Engineer: The surface this minibinder covers is an exposed strand with helices on either side, part of a DUF3783 domain-containing protein from Eubacteriales.

The target sequence is: MGMLLAYELEKGTERELKDLAAALGHQVKIVGSSNYGDPLGYVAGIAGFKKSGIRDTEGKLGSEMLVFCGLDREAMDLLLAGLRERKLQIPLKAVITPHNIQWTSRMLYQELKKEHETMTAMKKSPL

The starting binder is: MARAEFDRVVLRADGSVESREVVTAPVAEIFDRSEDRVVKPDPETGRDRFTFLLAADPDGTRVEYFRRRDR

A model of the two together, with the target as the first chain:
């Protein structure tokens, strides 16, 4: 059983994601801006992680984001295939790891946005 | 075409690394070949990397491209 952290999804996408996750046996947590300053481990409900006590004041992230916790390779593949079949396009996706589990959602978002923008710009480069 | 360096990793069905090599390719081509993009750990170093995921072969073998940073 895994946990999906969903950020700022369009309502239809959120509904479809919840249906897909339920069919595959995963939980979905809709993460609100009040928690963007908390460690990802806390947001995902992992034992040993605590709320930061610091409220994020930066407002919306500005893009849809989906973060995977506790899915093995097979589970991840099935989930991603389900997203493709339902035509759910969520460009910012990442796995929680020992490296980023202490990061806040805002920090993760900023890194994913930077990576995505760099690669997308290179994709569109002429010649 | 804008080109980048990637670690091209061939993974067995069980997730173990069959092979790894550095390749240079047009970024648009890697986008077109991939089914998805996820930031996830490199299977050998554990560091989070921007990754292009290709469709698995019928035997479960798959190719993933991990973006290398310019230096």
């Amino acid at each position: 059983m895994g946990m999906l952290l969903a950020y700022e999804l369009e309502k239809g996408t959120e509904r479809e994601l919840k249906d897909l996750a339920a069919a595959l046996g995963h939980q979905v947590k809709i993460v609100g801006s009040s928690n963007y300053g908390d460690p990802l481990g806390y947001v995902a409900g992992i034992a040993g992680f605590k709320k930061s006590g610091i409220r994020d004041t930066e407002g919306k992230l500005g893009s849809e984001m989906l973060v995977f916790c506790g899915l093995d390779r097979e589970a991840m593949d099935l989930l991603l295939a389900g997203l493709r079949e339902r035509k759910l396009q969520i460009p910012l996706k990442a796995v929680i790891t020992p490296h980023n589990i202490q990061w806040t959602s805002r920090m993760l978002y900023q890194e994913l946005k930077k990576e995505h923008e760099t690669m997308t710009a290179m994709k569109k480069s002429p010649l | 075409m804008a080109r980048a360096e990637f670690d091209r990793v061939v993974l067995r069905a069980d997730g173990s690394v069959e092979s790894r090599e550095v390749v240079t390719a047009p970024v648009a081509e890697i986008f077109d070949r991939s089914e998805d993009r996820v930031v996830k750990p490199d299977p050998e170093t554990g560091r989070d990397r921007f990754t292009f995921l290709l469709a698995a072969d019928p035997d479960g073998t798959r190719v993933e491209y991990f973006r290398r940073r310019d230096r």

How do they fit together?

Analyst: The binder's third strand pairs with the target's backbone at K93 and V95. On one side, the binder's helix and sheet cover target M119 and its neighbours. On the other, charged side chains meet target R73, D77 and R84. All structures and outcomes here are computed predictions, and real binding may differ. Each mutant is compared with the parent, the best design so far.

Engineer: Binder V38 rests against target K93 and A94. What does V38I do?

Analyst: It is predicted to be tolerated, and the parent stays. Isoleucine keeps those contacts and reaches target F68, while binder R62 stops leaning on target R73. The extra methyl group seems to fit without a net benefit.

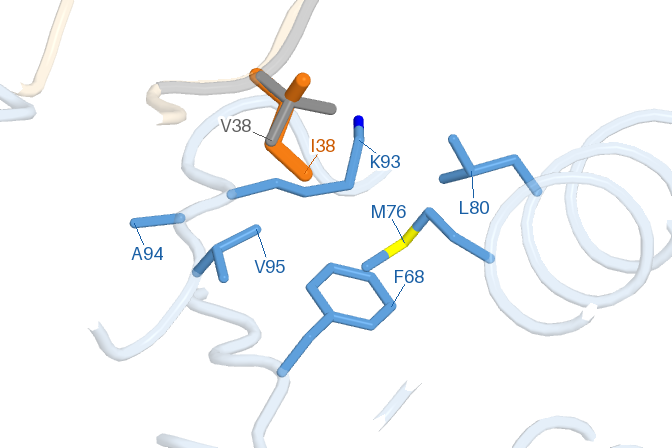
Binder V38I, with the old side chain gray, the new one orange, and target residues including F68, K93 and A94 blue. Throughout, dashed lines are the polar contacts of just the one model drawn; the text follows the consensus of the predictions, so the two can differ.

Engineer: Binder R3, in the first strand, only grazes target M122. What about R3S?

Analyst: The prediction is that it is tolerated, with no gain to carry forward. Serine is just as marginal a neighbour of M122, so the long, charged side chain probably adds little.

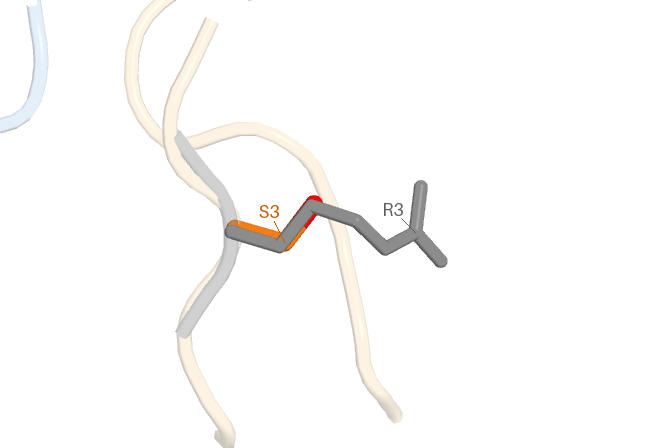
Binder R3S, with no target residue near enough to show.

Engineer: Binder V39 pairs with the target strand and touches A94 and L112, while binder F50 lies against target E115 and M119. How does V39A with F50K fare?

Analyst: This mutant is predicted to be severely damaging. Alanine keeps the backbone hydrogen bonds but loses L112, lysine finds no stable partner, and binder F52 leaves M119. Thinner hydrophobic packing is the likely cause, though the blame cannot be divided between the mutations.

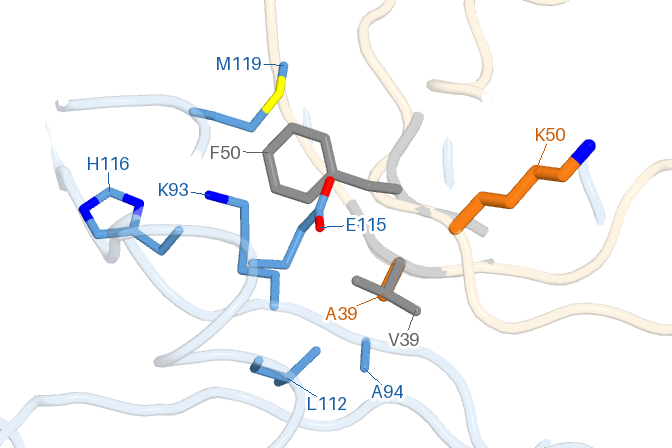
Binder V39A and F50K, with target A94, L112, E115 and M119.

Engineer: In the fourth strand, binder D48 sits against target T97 and hydrogen-bonds to it and to N100. What follows from D48S?

Analyst: It is predicted to be advantageous, and this mutant becomes the parent. Serine only brushes T97 and N100, so the contacts do not explain the gain. Possibly the aspartate's hydrogen bonds fail to repay the cost of partly shielding its charge from water.

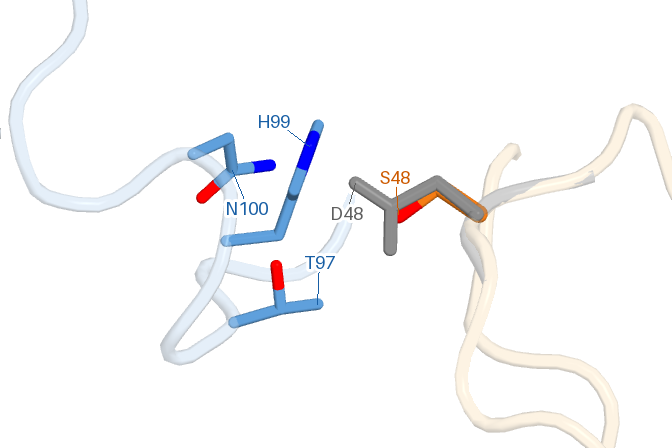
Binder D48S, with target T97, H99 and N100.

Engineer: Binder K40, on the pairing strand, touches target V95. And K40R?

Analyst: That is predicted to be highly damaging. Arginine still touches V95 but brings its positive charge near target R73. Binder R12 and G60 lose the backbone hydrogen bonds they make with R73 in the parent, and R73 instead meets binder L11 and E64. Repulsion may be rearranging this corner, even though the mutation preserves charge.

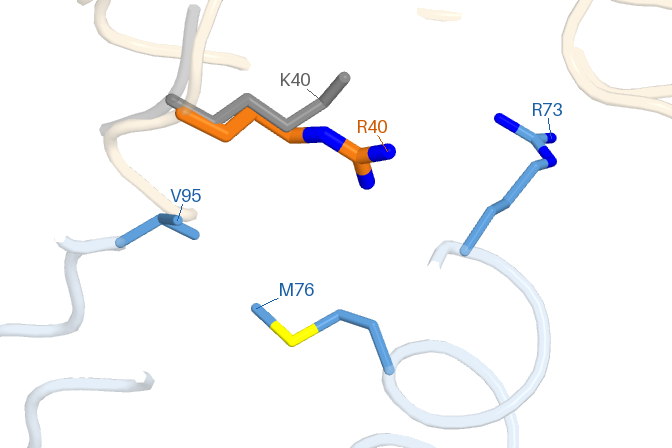
Binder K40R, with target R73, M76 and V95.

Engineer: On the same strand, binder E35 forms a salt bridge with target R84, and binder P41 rests on target V95 and T97. What of E35S with P41E?

Analyst: Together they are predicted to be damaging. Serine trades the salt bridge for a backbone hydrogen bond, and glutamate keeps T97 but loses V95. Either loss could matter, and a new hydrogen bond from binder S48 to T97 apparently does not compensate.

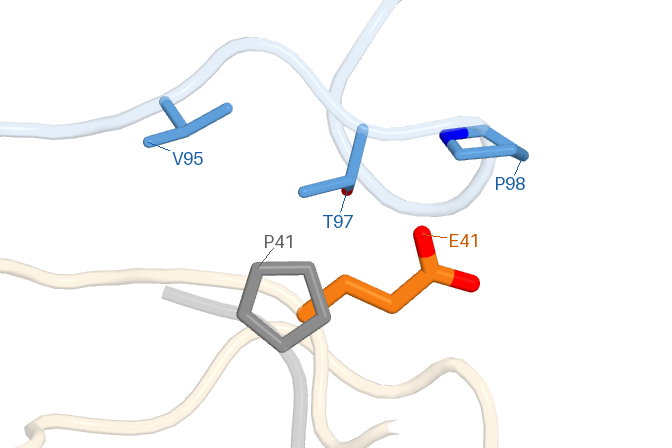
Binder P41E, with target V95, T97 and P98.

Engineer: F31, in the binder's helix, lies against target M119 and K123. How does F31Y compare?

Analyst: Tyrosine is predicted to be tolerated, and the parent keeps F31. The contacts are the same, which suggests that the ring does the work and the hydroxyl adds little.

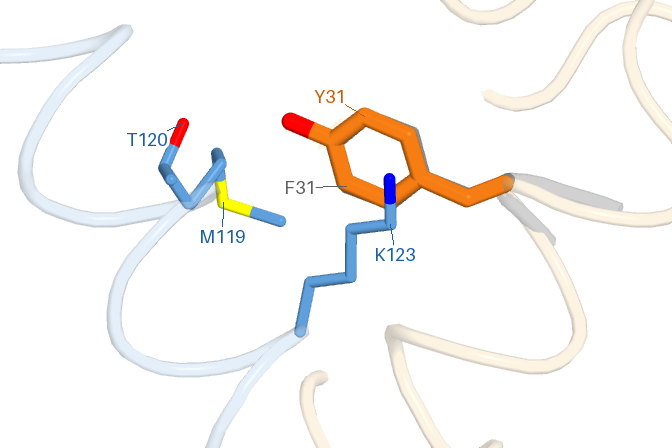
Binder F31Y, with target M119, T120 and K123.

Engineer: Binder D36 has salt bridges to target R84 and K93. Binder R62 has one to target D77, close to the like charge of R73. What happens with D36Y and R62K?

Analyst: The pair is predicted to be severely damaging. Tyrosine gives up the salt bridges to lie against target M76, L80, K93 and V95. Lysine loses D77 but stays near R73, and the binder shifts on the target. The lost charge pairs may help set its position, but this mutant cannot say which matters more.

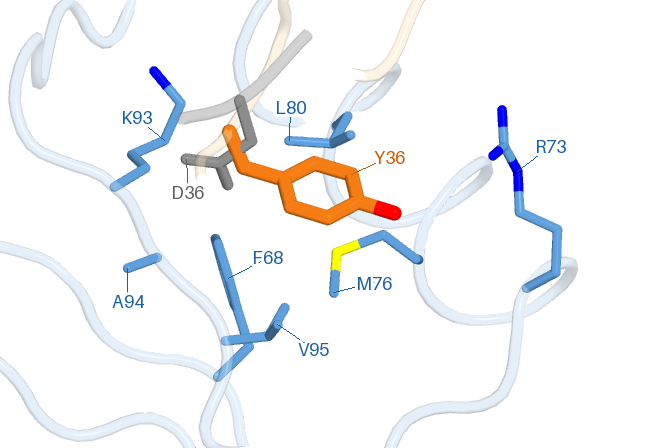
Binder D36Y, with the old binder overlaid on the new pose, beside target M76, L80, K93 and V95.

Engineer: What about E35A with R62L, at the binder positions that pair with target R84 and D77?

Analyst: This combination is predicted to be very damaging. No reliable binding arrangement emerges, so there are no new contacts to describe. Neither replacement can form a salt bridge, which plausibly leaves that side of the interface unsecured.

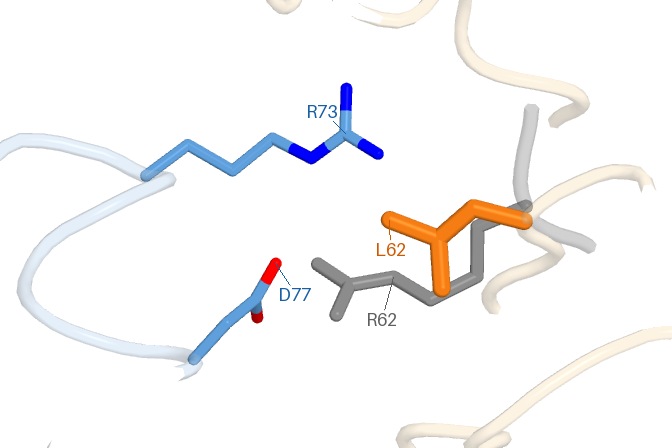
Binder R62L, with target R73 and D77.

Engineer: Back at binder F31, over target M119 and K123, what does F31D do?

Analyst: Aspartate is predicted to be damaging. It gains a salt bridge to K123 but loses M119. Since tyrosine is tolerated here, a ring covering the methionine seems worth more than an exposed charge pair.

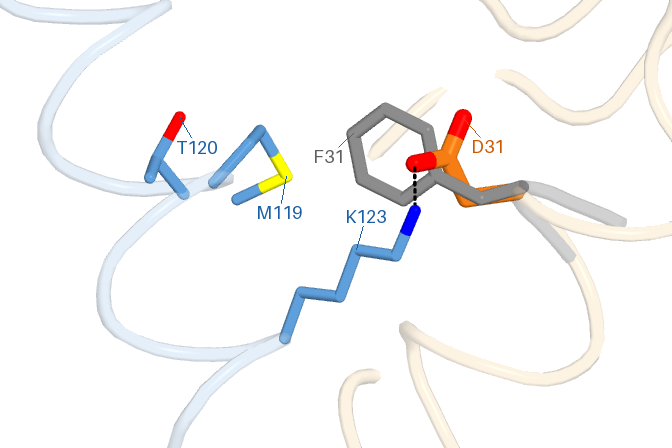
Binder F31D, with target M119, T120 and K123.

Engineer: Binder R67, in the fifth strand, leans on target M119. How does R67M fare?

Analyst: It is predicted to be damaging. Methionine touches both M119 and target M122, but contacts disappear nearby: binder V27 with target K123, binder F50 with target E115, and binder F52 with M119. The local gain may come at the expense of the surrounding fit.

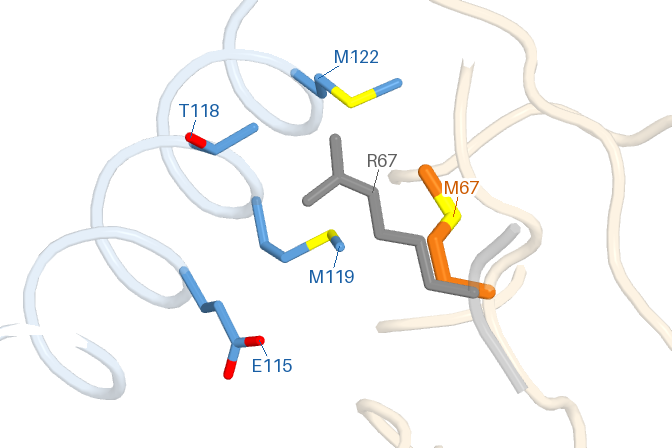
Binder R67M, with target E115, M119 and M122.

Engineer: Binder L11, in the first strand, makes glancing contact with target R73. What about L11P?

Analyst: Proline is predicted to be severely damaging. It makes no lasting contact, and binder R12 and G60 lose their backbone hydrogen bonds with R73. Proline lacks an amide hydrogen and restricts the backbone, so it probably distorts the strand that positions the nearby loops.

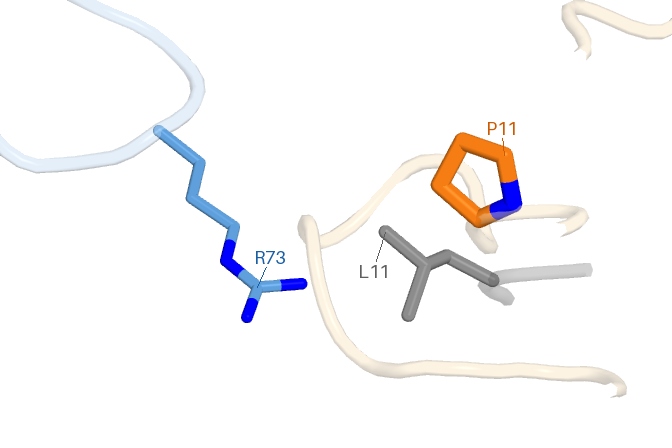
Binder L11P, with target R73.

Engineer: Binder E35 pairs with target R84, and binder P41 covers target V95 and T97. What comes of E35R with P41E?

Analyst: This mutant is predicted to be damaging. Arginine touches R84 but puts like charges together. Glutamate again loses V95, and binder S48 again bonds to T97. Both mutants carrying P41E also lose the R84 salt bridge from position 35, so the causes remain entangled.

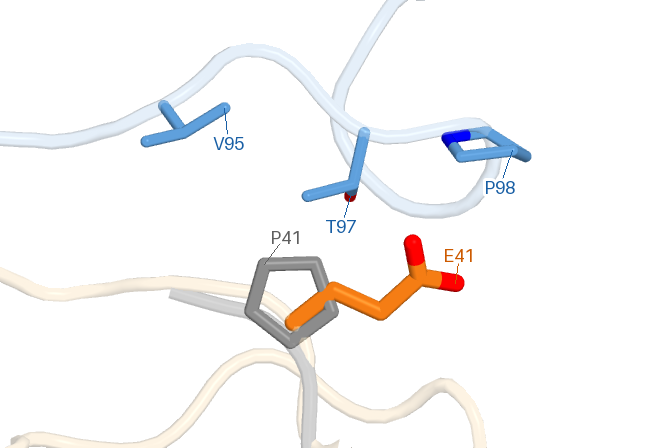
Binder P41E, beside target V95, T97 and P98.

Engineer: Binder K40 touches target V95, and binder F52, in the fourth strand, touches target M119. And K40R with F52D?

Analyst: They are predicted to be highly damaging, and the binder cannot be placed with confidence. K40R is already very costly alone, so the share of F52D is unknown, although a carboxylate would be a poor chemical match for methionine.

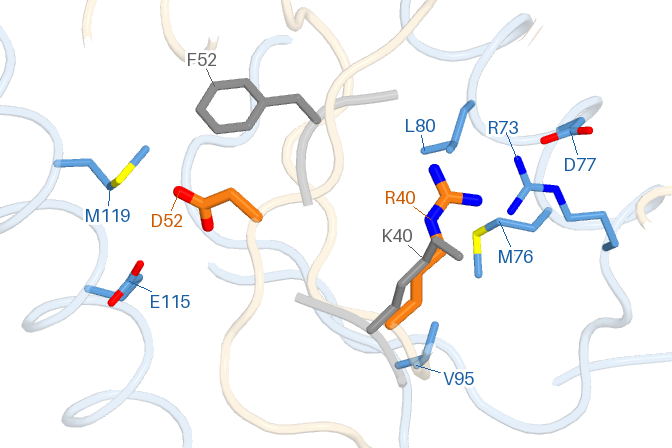
Binder K40R and F52D, with target R73, V95, E115 and M119.

Engineer: Binder A4, in the first strand, scarcely reaches target M122. What does A4T change?

Analyst: It is predicted to be tolerated, leaving the parent as it is. Threonine settles against M122, and binder F6 reaches target M119. Extra contact at this edge appears to bring little.

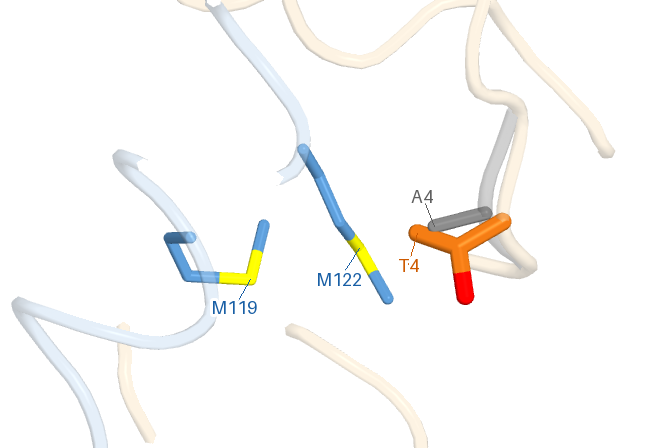
Binder A4T, with target M119 and M122.

Engineer: Near the binder's two ends, M1 skims target S125, P126 and L127, and R69 forms salt bridges with target E111 and E115. How about M1F with R69H?

Analyst: The result is predicted to be severely damaging, with no dependable placement of the binder. Histidine is shorter and mostly neutral, so losing those salt bridges is a plausible cause. An effect of the phenylalanine cannot be excluded.

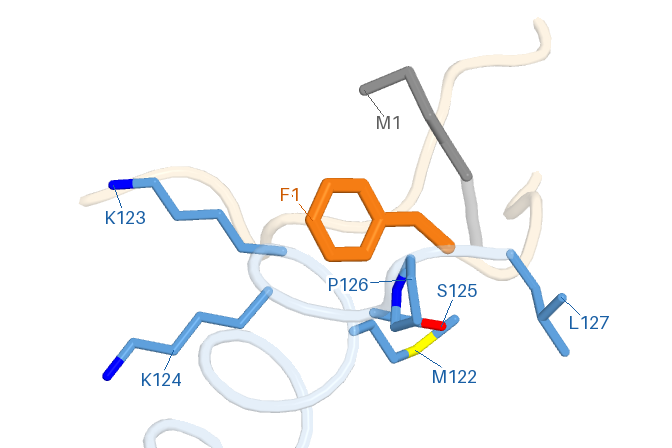
Binder M1F, with the mutant overlaid on the parent's pose, beside target S125, P126 and L127.

Engineer: V27, in the binder's helix, sits among target M119, M122 and K123. What happens with V27A?

Analyst: It is predicted to be very damaging. Alanine retains only M122, and across the interface binder R12 and G60 lose their bonds with target R73. New polar contacts, including a salt bridge from binder D32 to K123, do not rescue it. Valine's branches probably seat the helix and help orient the whole binder.

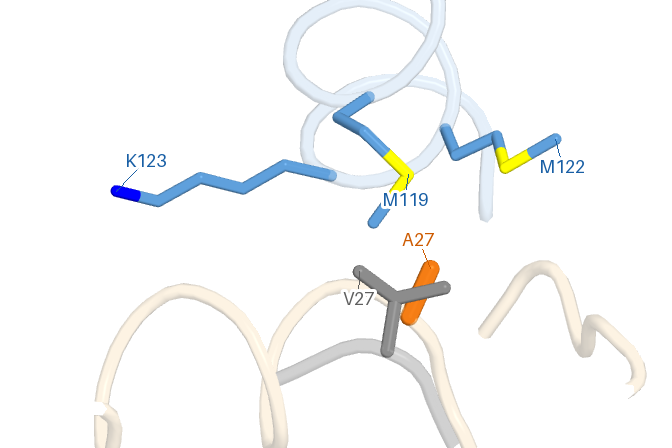
Binder V27A, with target M119, M122 and K123.

Engineer: Binder V39 touches target A94 and L112 from the pairing strand, and binder R67 touches target M119. What about V39M with R67H?

Analyst: This mutant is predicted to be advantageous and becomes the parent. Methionine preserves the backbone pairing and valine's contacts while extending to target E115. Histidine keeps M119 and hydrogen-bonds to E115. Binder F31, S48 and F50 also gain contacts with target T120, N100 and L112, respectively. A snugger fit is the likely reason, though neither mutation can take the credit alone.

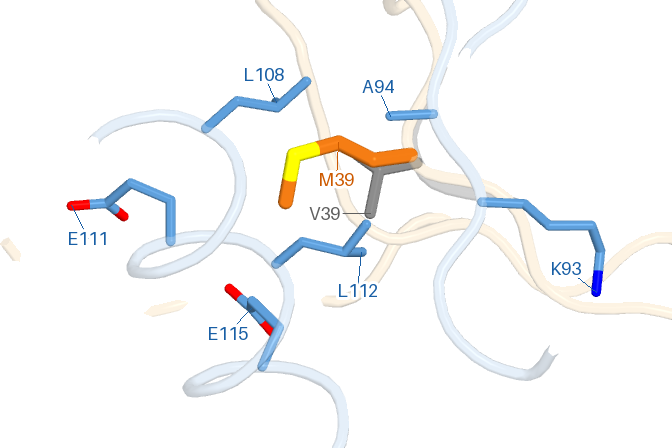
Binder V39M, with target K93, A94, L112 and E115.

Engineer: In this parent, binder D36 forms a salt bridge with target K93. What does D36Y do by itself?

Analyst: It is predicted to be severely damaging. Tyrosine again lies against target M76, L80, K93 and V95, and the binder again shifts. Binder R12 loses target R73, and binder V27 loses target M119. D36Y therefore needs no change at position 62 to do harm, probably because it both removes a charge pair and forces room for a bulky ring.

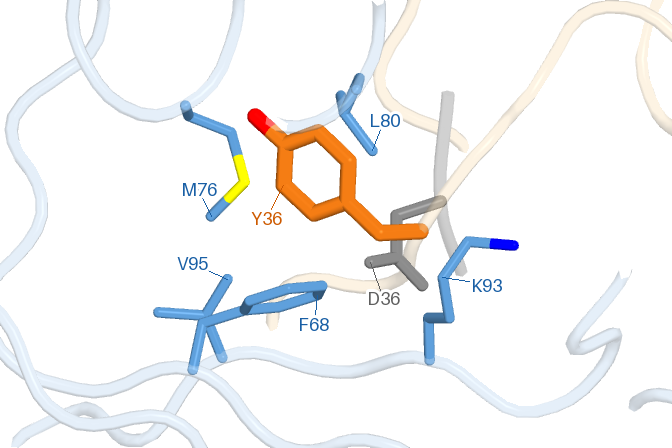
Binder D36Y, with the old binder overlaid on the new pose, near target M76, L80, K93 and V95.

Engineer: Which design comes out best overall?

Analyst: The one carrying D48S, V39M and R67H. Together these are predicted to be strongly advantageous over the start, and the interface is modelled with confidence.

Its sequence is: MARAEFDRVVLRADGSVESREVVTAPVAEIFDRSEDRVMKPDPETGRSRFTFLLAADPDGTRVEYFHRRDR

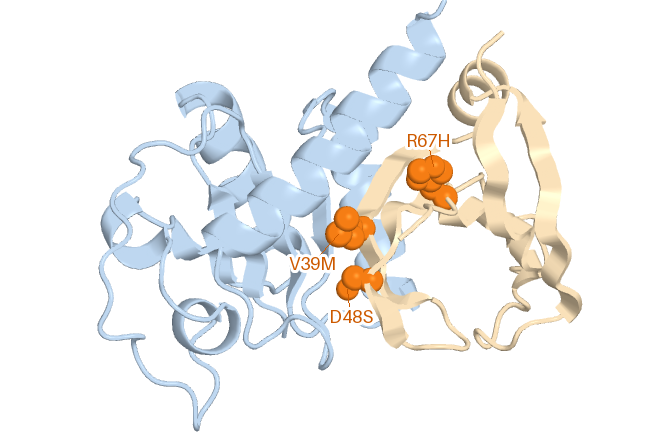
The whole final complex, with the target pale blue, the binder pale orange and the side chains that differ from the start as orange spheres.

Engineer: What does this target want from a binder?

Analyst: The predictions favor a strand paired with target K93 and V95, backed by hydrophobic cover over target L112 and M119. On the binder, that means valine at 27, an aromatic ring at 31 and, judging from combined mutations, phenylalanines at 50 and 52. Methionine at 39 together with histidine at 67 suits the area around target E115, and serine is preferred to aspartate at binder position 48.

Around that centre, they favor complementary charges: binder D36 facing target K93 and, less certainly, binder E35, R62 and R69 facing target R84, D77 and E115. They also favor keeping the backbone hydrogen bonds between binder R12 and G60 and target R73.

On the binder, the predictions argue against arginine at 40, proline at 11, tyrosine at 36, methionine at 67, and small or charged replacements in the hydrophobic patch. A new contact appears to help only when the rest of the interface stays seated.